The target was a periplasmic hemin-binding protein from Enterobacteriaceae, possibly a single domain of it. Proteins of this family carry heme across the periplasm toward a transporter in the inner membrane.

Target sequence: MLFILSHGGMNTLVAGQHTAADGAIRAAGLQNAMQGFDHYRAMSQEGVAASQADLVVISADGLKGMGGEAGLWKLPGLAQTPAGRHKQLLTIDDMALLGFGPRTPQAIIALRNKAEQLP

The site combined greasy and polar features. L5, L13, M10 and Y40 offered hydrophobic and aromatic surface, and H7 to M10 formed a loop beside them. A second loop, D93 to G101, carried two acids at one end and L97, L98 and F100 further along. Helical residues A20, G23, A24 and A27 added a small-residue surface, with D61 and R103 as charged points nearby.

The binder was an 88-residue helical minibinder that met this site mostly through its first two helices.

Starting binder: SEEERRRLKRSLGPKAKMALIGAMDIVVLAELNGPKDPKRTRRRMLRHMKKALADVTPKQKRLLRKVRKDMLARLDRAEAAAKAAANQ

Here is the predicted structure of the unmutated complex.
Amino acid sequence: MLFILSHGGMNTLVAGQHTAADGAIRAAGLQNAMQGFDHYRAMSQEGVAASQADLVVISADGLKGMGGEAGLWKLPGLAQTPAGRHKQLLTIDDMALLGFGPRTPQAIIALRNKAEQLP
Amino acid sequence: SEEERRRLKRSLGPKAKMALIGAMDIVVLAELNGPKDPKRTRRRMLRHMKKALADVTPKQKRLLRKVRKDMLARLDRAEAAAKAAANQ
């Protein structure tokens, strides 16, 4: 799965290793599609397409800032992934992985439940 | 308090927000994996929080200090949990 970090007025970033998102993905028994780098990088068409991600994860505020799902699926490289072809998206609460509260267990459960629902 | 934290997150400029996210990454990873070096983990988290506090309003600063206190408590609990697990 691929975690996208988006903020209004900033470039779209992807979460690599040693992030809260990566930690939650691993704790759910799942695999982060973004390997080989730490923290955050600018999203690239080549890196996204090569990832072959089957699920996109984004915060509710991040998705809203992109103009919703329609804007999300226009991001470069996503159409060339299983997630983009099957429109597989999980929206998480902003406080779950990118907030300051203790909602990480709920985020792990949501990741696992969504992964079990993938075709 | 959760609503105050949502408003704080949304009101921060990009640099402060990324610094806060960096501090939160450290705390969450320590909770999930246990801190290998608790003193270094606290120091790294505090360095990120110093950056987040550098250019904020007095109201934001007050809320960020509360968040920093909570992060320290979370790191303390993560250290204690790791010690308890190691003794089993």
């Amino acid at each position: 799965m691929l975690f996208i970090l988006s903020h209004g007025g900033m470039n779209t970033l992807v979460a690599g290793q040693h992030t809260a998102a990566d930690g939650a993905i691993r704790a759910a028994g799942l695999q982060n599609a973004m390997q080989g780098f730490d923290h955050y990088r600018a999203m690239s068409q080549e890196g996204v397409a090569a990832s072959q991600a089957d699920l996109v994860v984004i915060s509710a505020d991040g998705l809203k800032g992109m103009g919703g799902e329609a804007g999300l699926w226009k991001l470069p490289g996503l159409a060339q992934t299983p997630a983009g072809r099957h429109k597989q998206l999980l929206t998480i609460d902003d406080m779950a992985l990118l907030g300051f509260g203790p909602r990480t267990p709920q985020a792990i459960i949501a990741l696992r439940n969504k992964a079990e629902q993938l075709p | 308090s959760e609503e105050e934290r949502r408003r704080l997150k949304r009101s921060l400029g990009p640099k402060a927000k990324m610094a806060l996210i960096g501090a939160m990454d450290i705390v969450v990873l320590a909770e999930l994996n246990g801190p290998k070096d608790p003193k270094r983990t606290r120091r790294r988290m505090l360095r990120h929080m110093k950056k987040a506090l550098a250019d904020v309003t007095p109201k934001q600063k007050r809320l960020l200090r509360k968040v920093r206190k909570d992060m320290l408590a979370r790191l303390d609990r993560a250290e204690a949990a790791a010690k308890a697990a190691a003794n089993q």

Structures and binding effects alike were computed by a model, not measured, so whether any of these designs really binds is unknown.

## Mutant 1: V28->Q

V28 sat on helix 2 of the binder, where its small aliphatic side chain packed against A20 of the target. The substitution put a longer, polar amide there.

In the model, V28->Q rendered the binder far less sticky toward the target, so the template stayed as it was. The predicted complex was too uncertain to read new contacts from. A likely reason is that a polar amide was a poor replacement for an aliphatic group against an alanine.

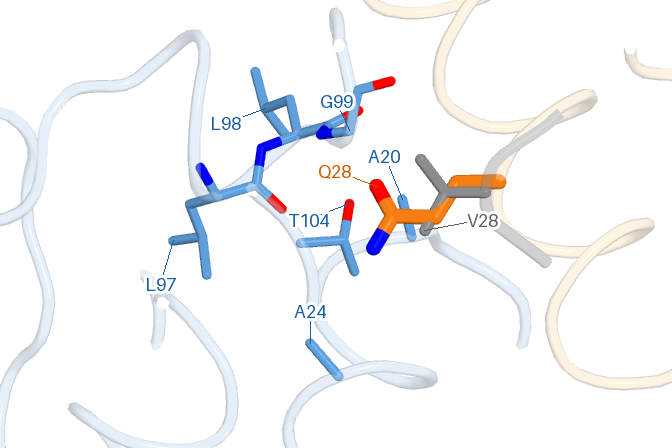
Close-up of V28->Q, with the old side chain in gray, the new one in orange and target residues A20, A24, L97, L98, G99 and T104 in blue. Each close-up shows one of several predicted models, with close polar atoms joined by dashes; the text follows the consensus of the predictions, so the two can differ.

## Mutant 2: K17->F

K17, near the start of binder helix 2, lay against H7 of the target. The substitution replaced a flexible, charged chain with an aromatic ring.

The K17->F variant was predicted to engage the target far more strongly than the template did, and it became the new template. F17 packed on target residues L5, H7 and M10. Elsewhere, binder K9 gained a salt bridge with D94, while I21 lost its contact with L5. The gain probably reflects an uncharged aromatic ring suiting this largely hydrophobic patch better than lysine.

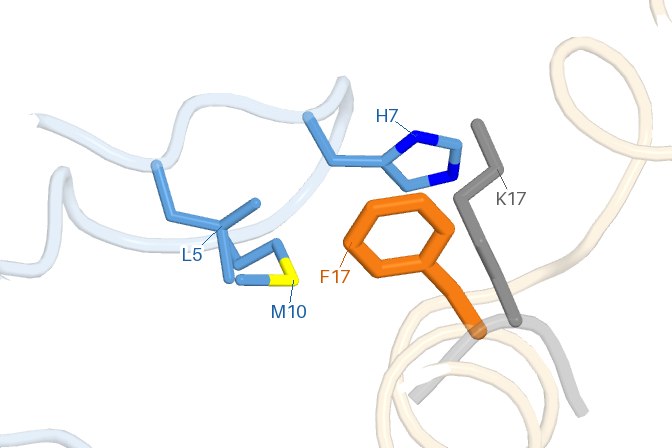
Close-up of K17->F with target residues L5, H7 and M10.

## Mutant 3: M24->N

M24, on binder helix 2, packed its greasy side chain on G99 and F100 in the target's second loop. Asparagine is shorter and polar.

The binder bearing M24->N was predicted to perform about like the template, and the substitution was not carried forward. The N24 side chain hydrogen-bonded to the backbone of L97 and F100 and still packed on F100. The new polar contacts may have roughly paid for the lost hydrophobic surface.

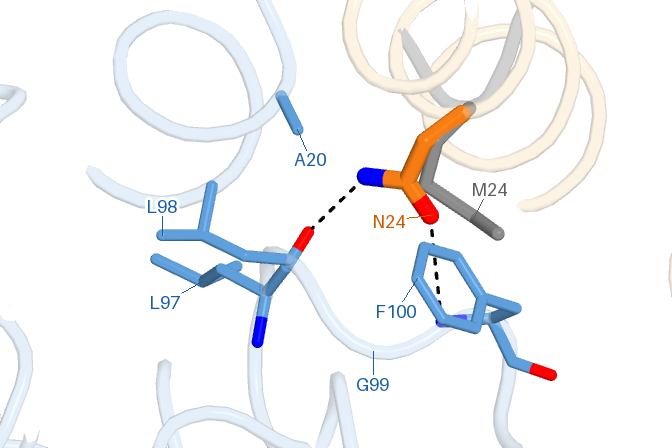
Close-up of M24->N with target residues A20, L97, L98, G99 and F100.

## Mutant 4: S1->G

S1 was the binder's first residue, in a loop, with no steady contact to the target. The substitution removed its small hydroxyl-bearing side chain.

S1->G was predicted to render the binder stickier toward the target, and it was carried forward alongside F17. G1 made no steady contact either, so the interface does not explain the improvement.

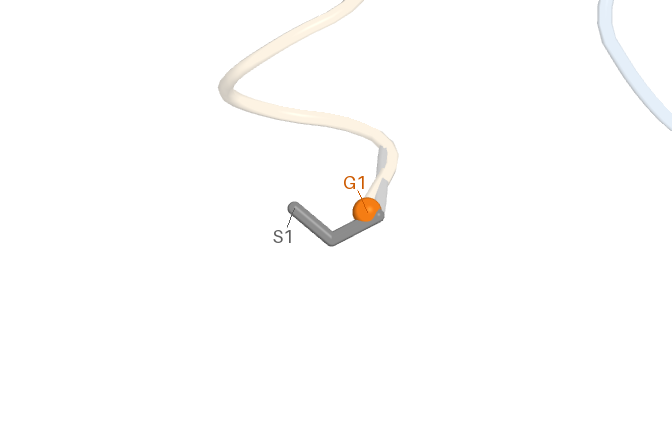
Close-up of S1->G, where no target residue is close enough to be drawn.

## Mutant 5: R5->M

R5, on binder helix 1, packed on F100 of the target and hydrogen-bonded through its side chain to that residue's backbone. Methionine could offer hydrophobic contact but not the hydrogen bond.

The R5->M variant was predicted to engage the target less strongly than the template did, and R5 was kept. M5 still packed on F100. Nearby, binder E2 lost its packing on M95 and came close to D93, a like charge, while the K9 backbone gained a hydrogen bond to H7. Loss of the arginine's hydrogen bond is a plausible part of the cost.

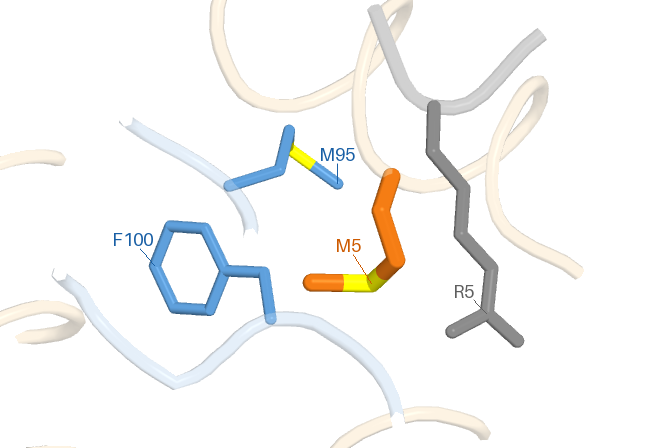
Close-up of R5->M with target residues M95 and F100.

## Mutant 6: F17->K

This substitution put lysine back at position 17 in the current template, which also carried G1. F17 was packing on L5, H7 and M10 of the target.

The binder bearing F17->K was predicted to underperform the template by a wide margin, and F17 stayed. K17 touched only H7, and binder K9 lost its salt bridges with D61 and D94. As before, the likely reason is that lysine could not replace the aromatic packing.

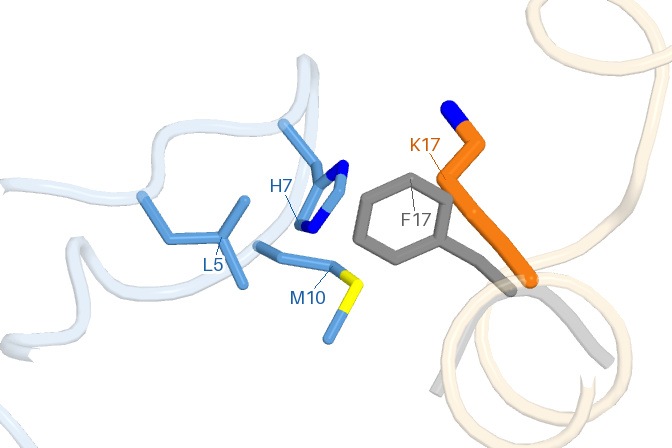
Close-up of F17->K with target residues L5, H7 and M10.

## Mutant 7: G13->K

G13 lay in the loop between the binder's first two helices, with only a marginal contact to H7 of the target. Lysine added a long, positively charged chain.

G13->K was predicted to render the binder neither clearly more nor less sticky toward the target, and the template kept its glycine. K13 made no steady contact with the target, which fits a position on the edge of the interface.

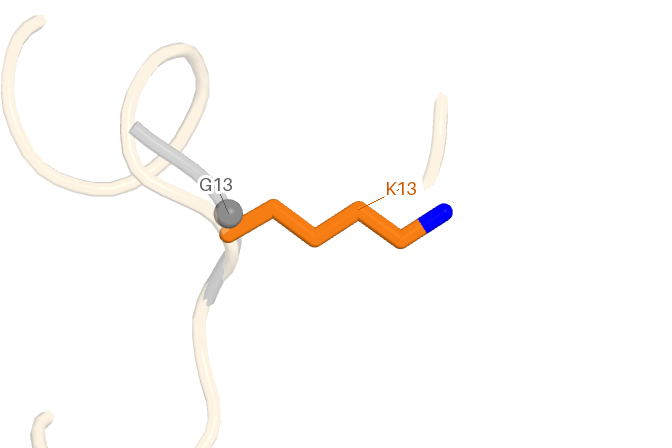
Close-up of G13->K, where no target residue is close enough to be drawn.

## Mutant 8: R5->M/G13->K/M24->N

Three substitutions were made together. R5 packed on F100 and hydrogen-bonded to its backbone, G13 hardly met H7, and M24 packed on L98, G99 and F100 of the target.

The R5->M/G13->K/M24->N variant was predicted to engage the target more strongly than the template did, and all three substitutions were carried forward. M5 kept its packing on F100, K13 made no steady contact, and the N24 side chain hydrogen-bonded to the backbone of L97. Binder K9 lost its salt bridge with D61. None of the three had helped when tried singly, so the gain may depend on the combination, and the contacts do not show how.

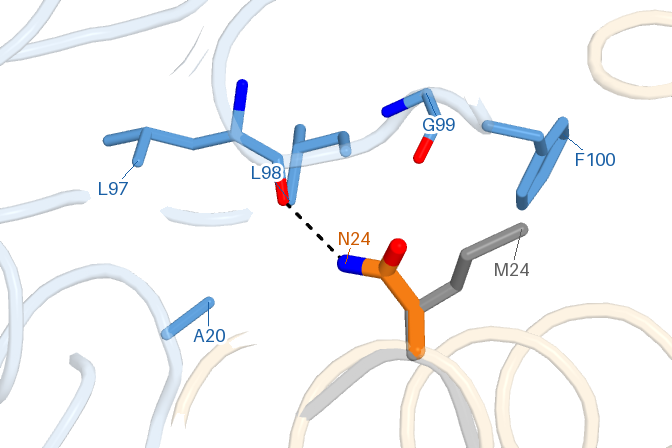
Close-up of M24->N with target residues A20, L97, L98, G99 and F100.

## Mutant 9: K9->M/L29->N/D55->G

K9, on binder helix 1, held D94 of the target through a salt bridge, packing and a side-chain hydrogen bond to its backbone. L29, on helix 2, packed on H18 and T19. D55 sat in a binder loop away from the target.

The binder bearing K9->M/L29->N/D55->G was predicted to underperform the template by a wide margin, and none of the three was kept. M9 moved to F100, N29 hardly reached H18, and G55 touched nothing. Binder D25 also lost its contacts with Y40. Losing the charge pairing with D94 and the leucine packing could both have contributed, but the trial cannot separate them.

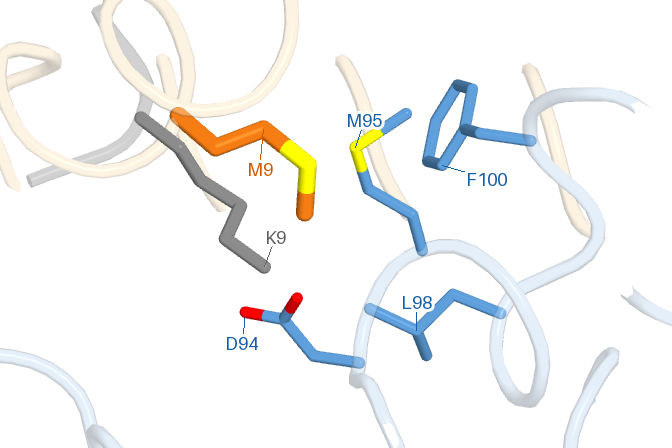
Close-up of K9->M with target residues D94, M95, L98 and F100.

## Mutant 10: N24->L

N24 was now the template residue on binder helix 2, its side chain hydrogen-bonded to the backbone of L97 in the target. Leucine is similar in size but cannot make that bond.

N24->L was predicted to render the binder less sticky toward the target, and N24 was retained. L24 made only slight contact with L98 and G99, and binder V67 lost its packing on F100. The likely reason is that a hydrogen bond was given up for little hydrophobic contact in return.

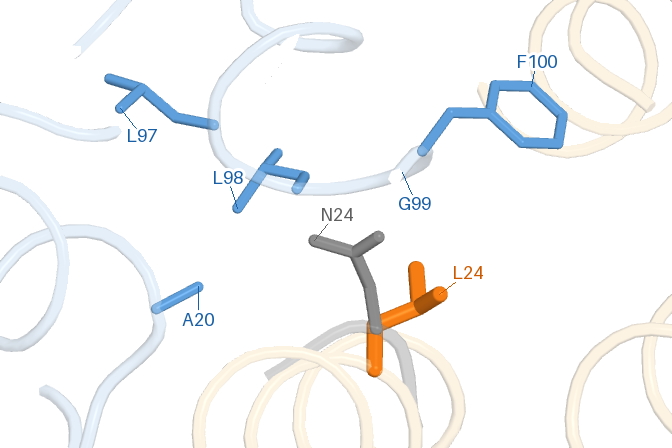
Close-up of N24->L with target residues A20, L97, L98, G99 and F100.

## Mutant 11: V28->I

V28 still packed on A20 of the target. Isoleucine kept the aliphatic character and added one carbon.

The V28->I variant was predicted to engage the target about as strongly as the template did, and valine was kept. I28 packed on A20 and also reached L97, while binder L32 lost its contact with T104. The result suggests that this spot tolerates a slightly larger aliphatic side chain.

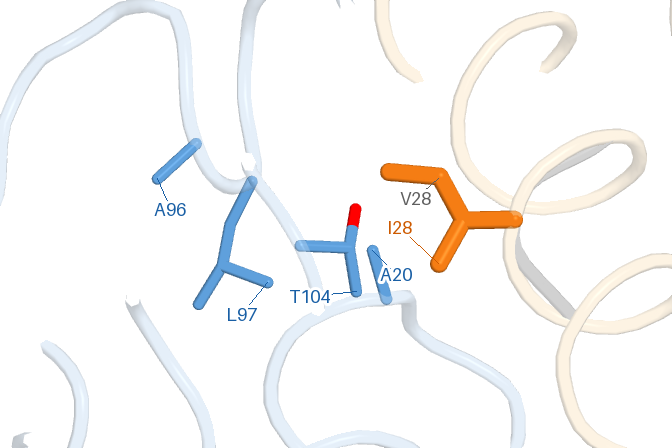
Close-up of V28->I with target residues A20, A96, L97 and T104.

## Mutant 12: D25->Q

D25, on binder helix 2, packed on T19 and Y40 of the target, and its side chain hydrogen-bonded to Y40 and to the backbone of A20. Glutamine is longer and carries no charge.

The binder bearing D25->Q was predicted to underperform the template by a wide margin, and D25 stayed. Q25 kept only its packing on T19. Loss of both hydrogen bonds probably accounts for much of the drop.

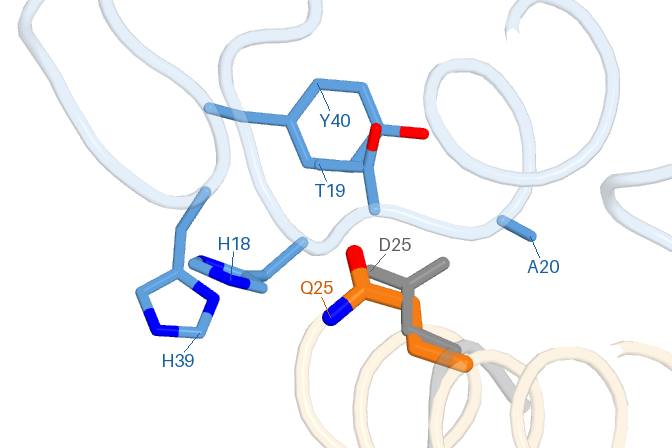
Close-up of D25->Q with target residues H18, T19, A20, H39 and Y40.

## Mutant 13: R6->K/N24->S/D25->Q

R6, on binder helix 1, formed a salt bridge with D93 and packed on M95, though it lay near the like charge of R103. N24 bonded to the backbone of L97, and D25 made the contacts just described with T19, A20 and Y40.

R6->K/N24->S/D25->Q was predicted to render the binder far less sticky toward the target, and the template was unchanged. K6 kept the salt bridge and the M95 packing, and S24 hydrogen-bonded to the backbone of L98 and G99. Q25 packed on T19 and A20 but made no hydrogen bond. The loss at position 25 is the likeliest cause, given the same substitution's result alone, though the other two may have added to it.

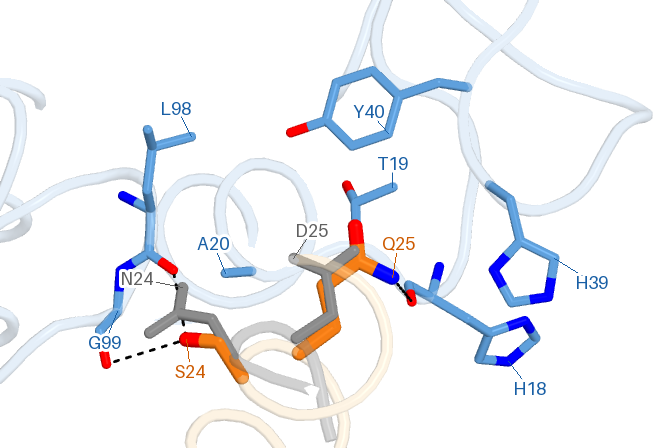
Close-up of D25->Q and N24->S with target residues H18, T19, A20, H39, Y40, L98 and G99.

## Mutant 14: I21->V

I21, on binder helix 2, packed on Y40 and L98 of the target. Valine is one carbon shorter.

The I21->V variant was predicted to engage the target about as strongly as the template did, and isoleucine was kept. V21 held on to Y40 but lost L98. The remaining aliphatic contact with Y40 was apparently enough.

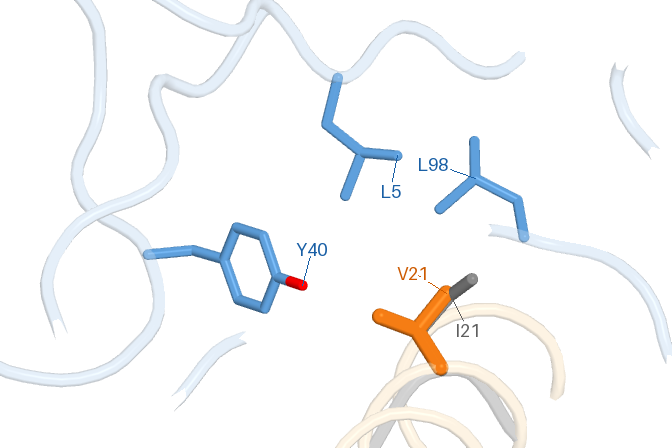
Close-up of I21->V with target residues L5, Y40 and L98.

## Mutant 15: L29->F

L29 packed on H18 and T19 of the target from binder helix 2. Phenylalanine stayed hydrophobic but was bulkier and aromatic.

The binder bearing L29->F was predicted to underperform the template, and leucine remained. F29 touched H18 but no longer T19. The larger ring may simply have fitted this spot less well.

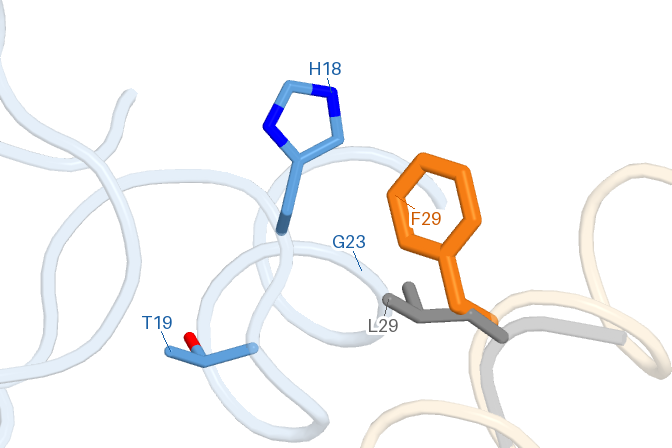
Close-up of L29->F with target residues H18, T19 and G23.

## Mutant 16: K9->L/N24->P/L29->E

The three template residues here were K9, bound to D94 of the target, N24, bonded to the backbone of L97, and L29, packed on H18 and T19.

K9->L/N24->P/L29->E was predicted to render the binder less sticky toward the target, and none of it was kept. L9 packed on F100, and its backbone hydrogen-bonded to H7. P24 packed on L98, G99 and F100, while E29 made no steady contact. Lost polar contacts at 9 and 24 and lost packing at 29 could each have counted, and their shares cannot be told apart.

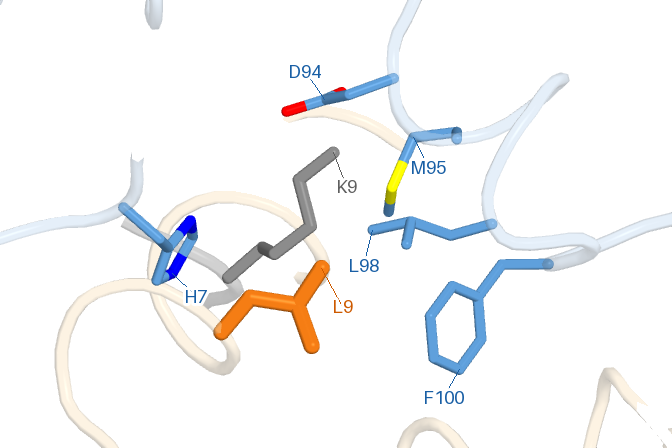
Close-up of K9->L with target residues H7, D94, M95, L98 and F100.

## Mutant 17: I21->D

I21 again packed on Y40 and L98 of the target. Aspartate replaced its aliphatic side chain with a short, charged one.

The I21->D variant was predicted to engage the target less strongly than the template did, and I21 stayed. D21 packed on Y40 and hydrogen-bonded to it, but binder D25 lost its own hydrogen bond to Y40, and K9 lost its salt bridge with D94. Valine had also given up L98 without apparent cost, so the new negative charge is a likelier problem than that missing contact.

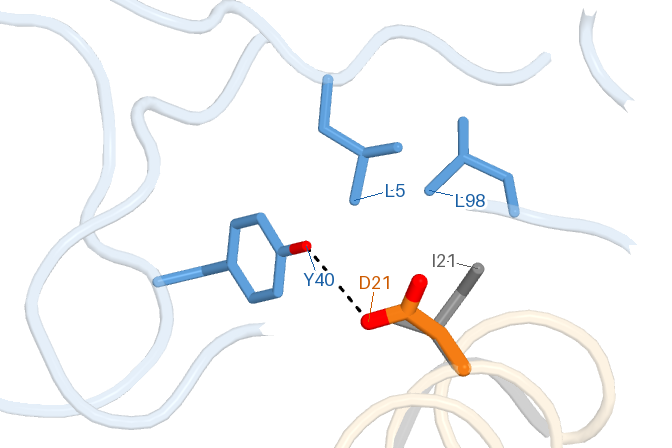
Close-up of I21->D with target residues L5, Y40 and L98.

## Mutant 18: E2->D/R6->L/R74->K

E2, on binder helix 1, formed a salt bridge with R103 of the target and packed on M95. R6 paired with D93 and also packed on M95, and R74, on helix 4, lay at the margin of G99, F100 and G101.

The binder bearing E2->D/R6->L/R74->K was predicted to perform about like the template, and the substitutions were not carried forward. D2 preserved both of E2's contacts, L6 packed on D94 and M95, and the K74 side chain hydrogen-bonded to the backbone of F100. The conserved charge at position 2 may have helped hold the interface steady, but any gains and losses among the three are hidden in the sum.

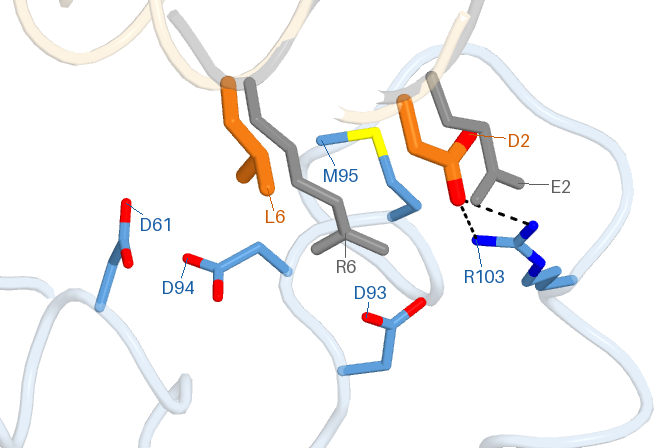
Close-up of R6->L and E2->D with target residues D61, D93, D94, M95 and R103.

## The best design and what the target wants

The best design overall was the template set by mutant 8, carrying S1->G, R5->M, G13->K, K17->F and M24->N. It was predicted to bind far more strongly than the starting binder.

Final binder: GEEEMRRLKRSLKPKAFMALIGANDIVVLAELNGPKDPKRTRRRMLRHMKKALADVTPKQKRLLRKVRKDMLARLDRAEAAAKAAANQ

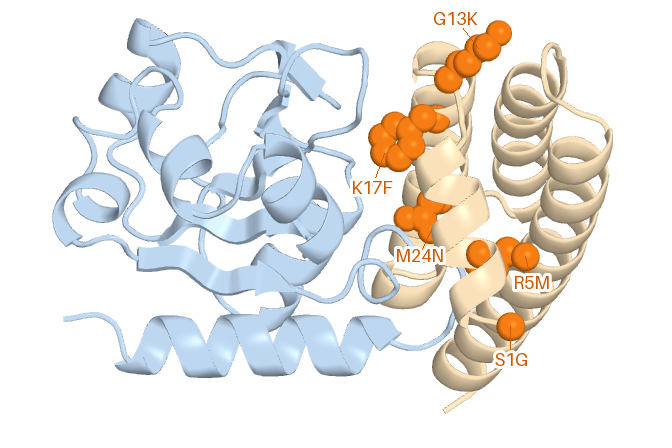
The whole final complex, with the target in pale blue, the binder in pale orange and the side chains that differ from the start as orange spheres.

The predictions favor a binder whose second helix carries most of the interface. Position 17 wants an aromatic ring against L5, H7 and M10 of the target; phenylalanine beat lysine in both directions. Position 25 wants aspartate, which bonds to Y40 and the backbone of A20, and glutamine there was costly. Position 28 wants a modest aliphatic side chain beside A20: valine and isoleucine were equivalent, while glutamine was poor. Position 21 accepts isoleucine or valine next to Y40, but not aspartate.

At position 29, leucine is favored over phenylalanine. Asparagine and glutamate also appeared there in weaker variants, but only alongside other substitutions. At position 24, asparagine is favored over leucine in the final template, though it merely matched methionine in an earlier one.

On helix 1, lysine at position 9 looks valuable for pairing with D94, since both variants without it fell back, but each carried other changes. Methionine at position 5 is favored only as part of its combination, as it weakened the binder alone. Positions 2 and 6 appear tolerant, on the evidence of one combined variant. Position 13 had little effect alone, and the benefit of glycine at position 1 remains unexplained.

What to avoid, on these predictions, is a polar or charged side chain at the aliphatic positions 21 and 28, lysine at 17, and any change at 25 that gives up its hydrogen bonds.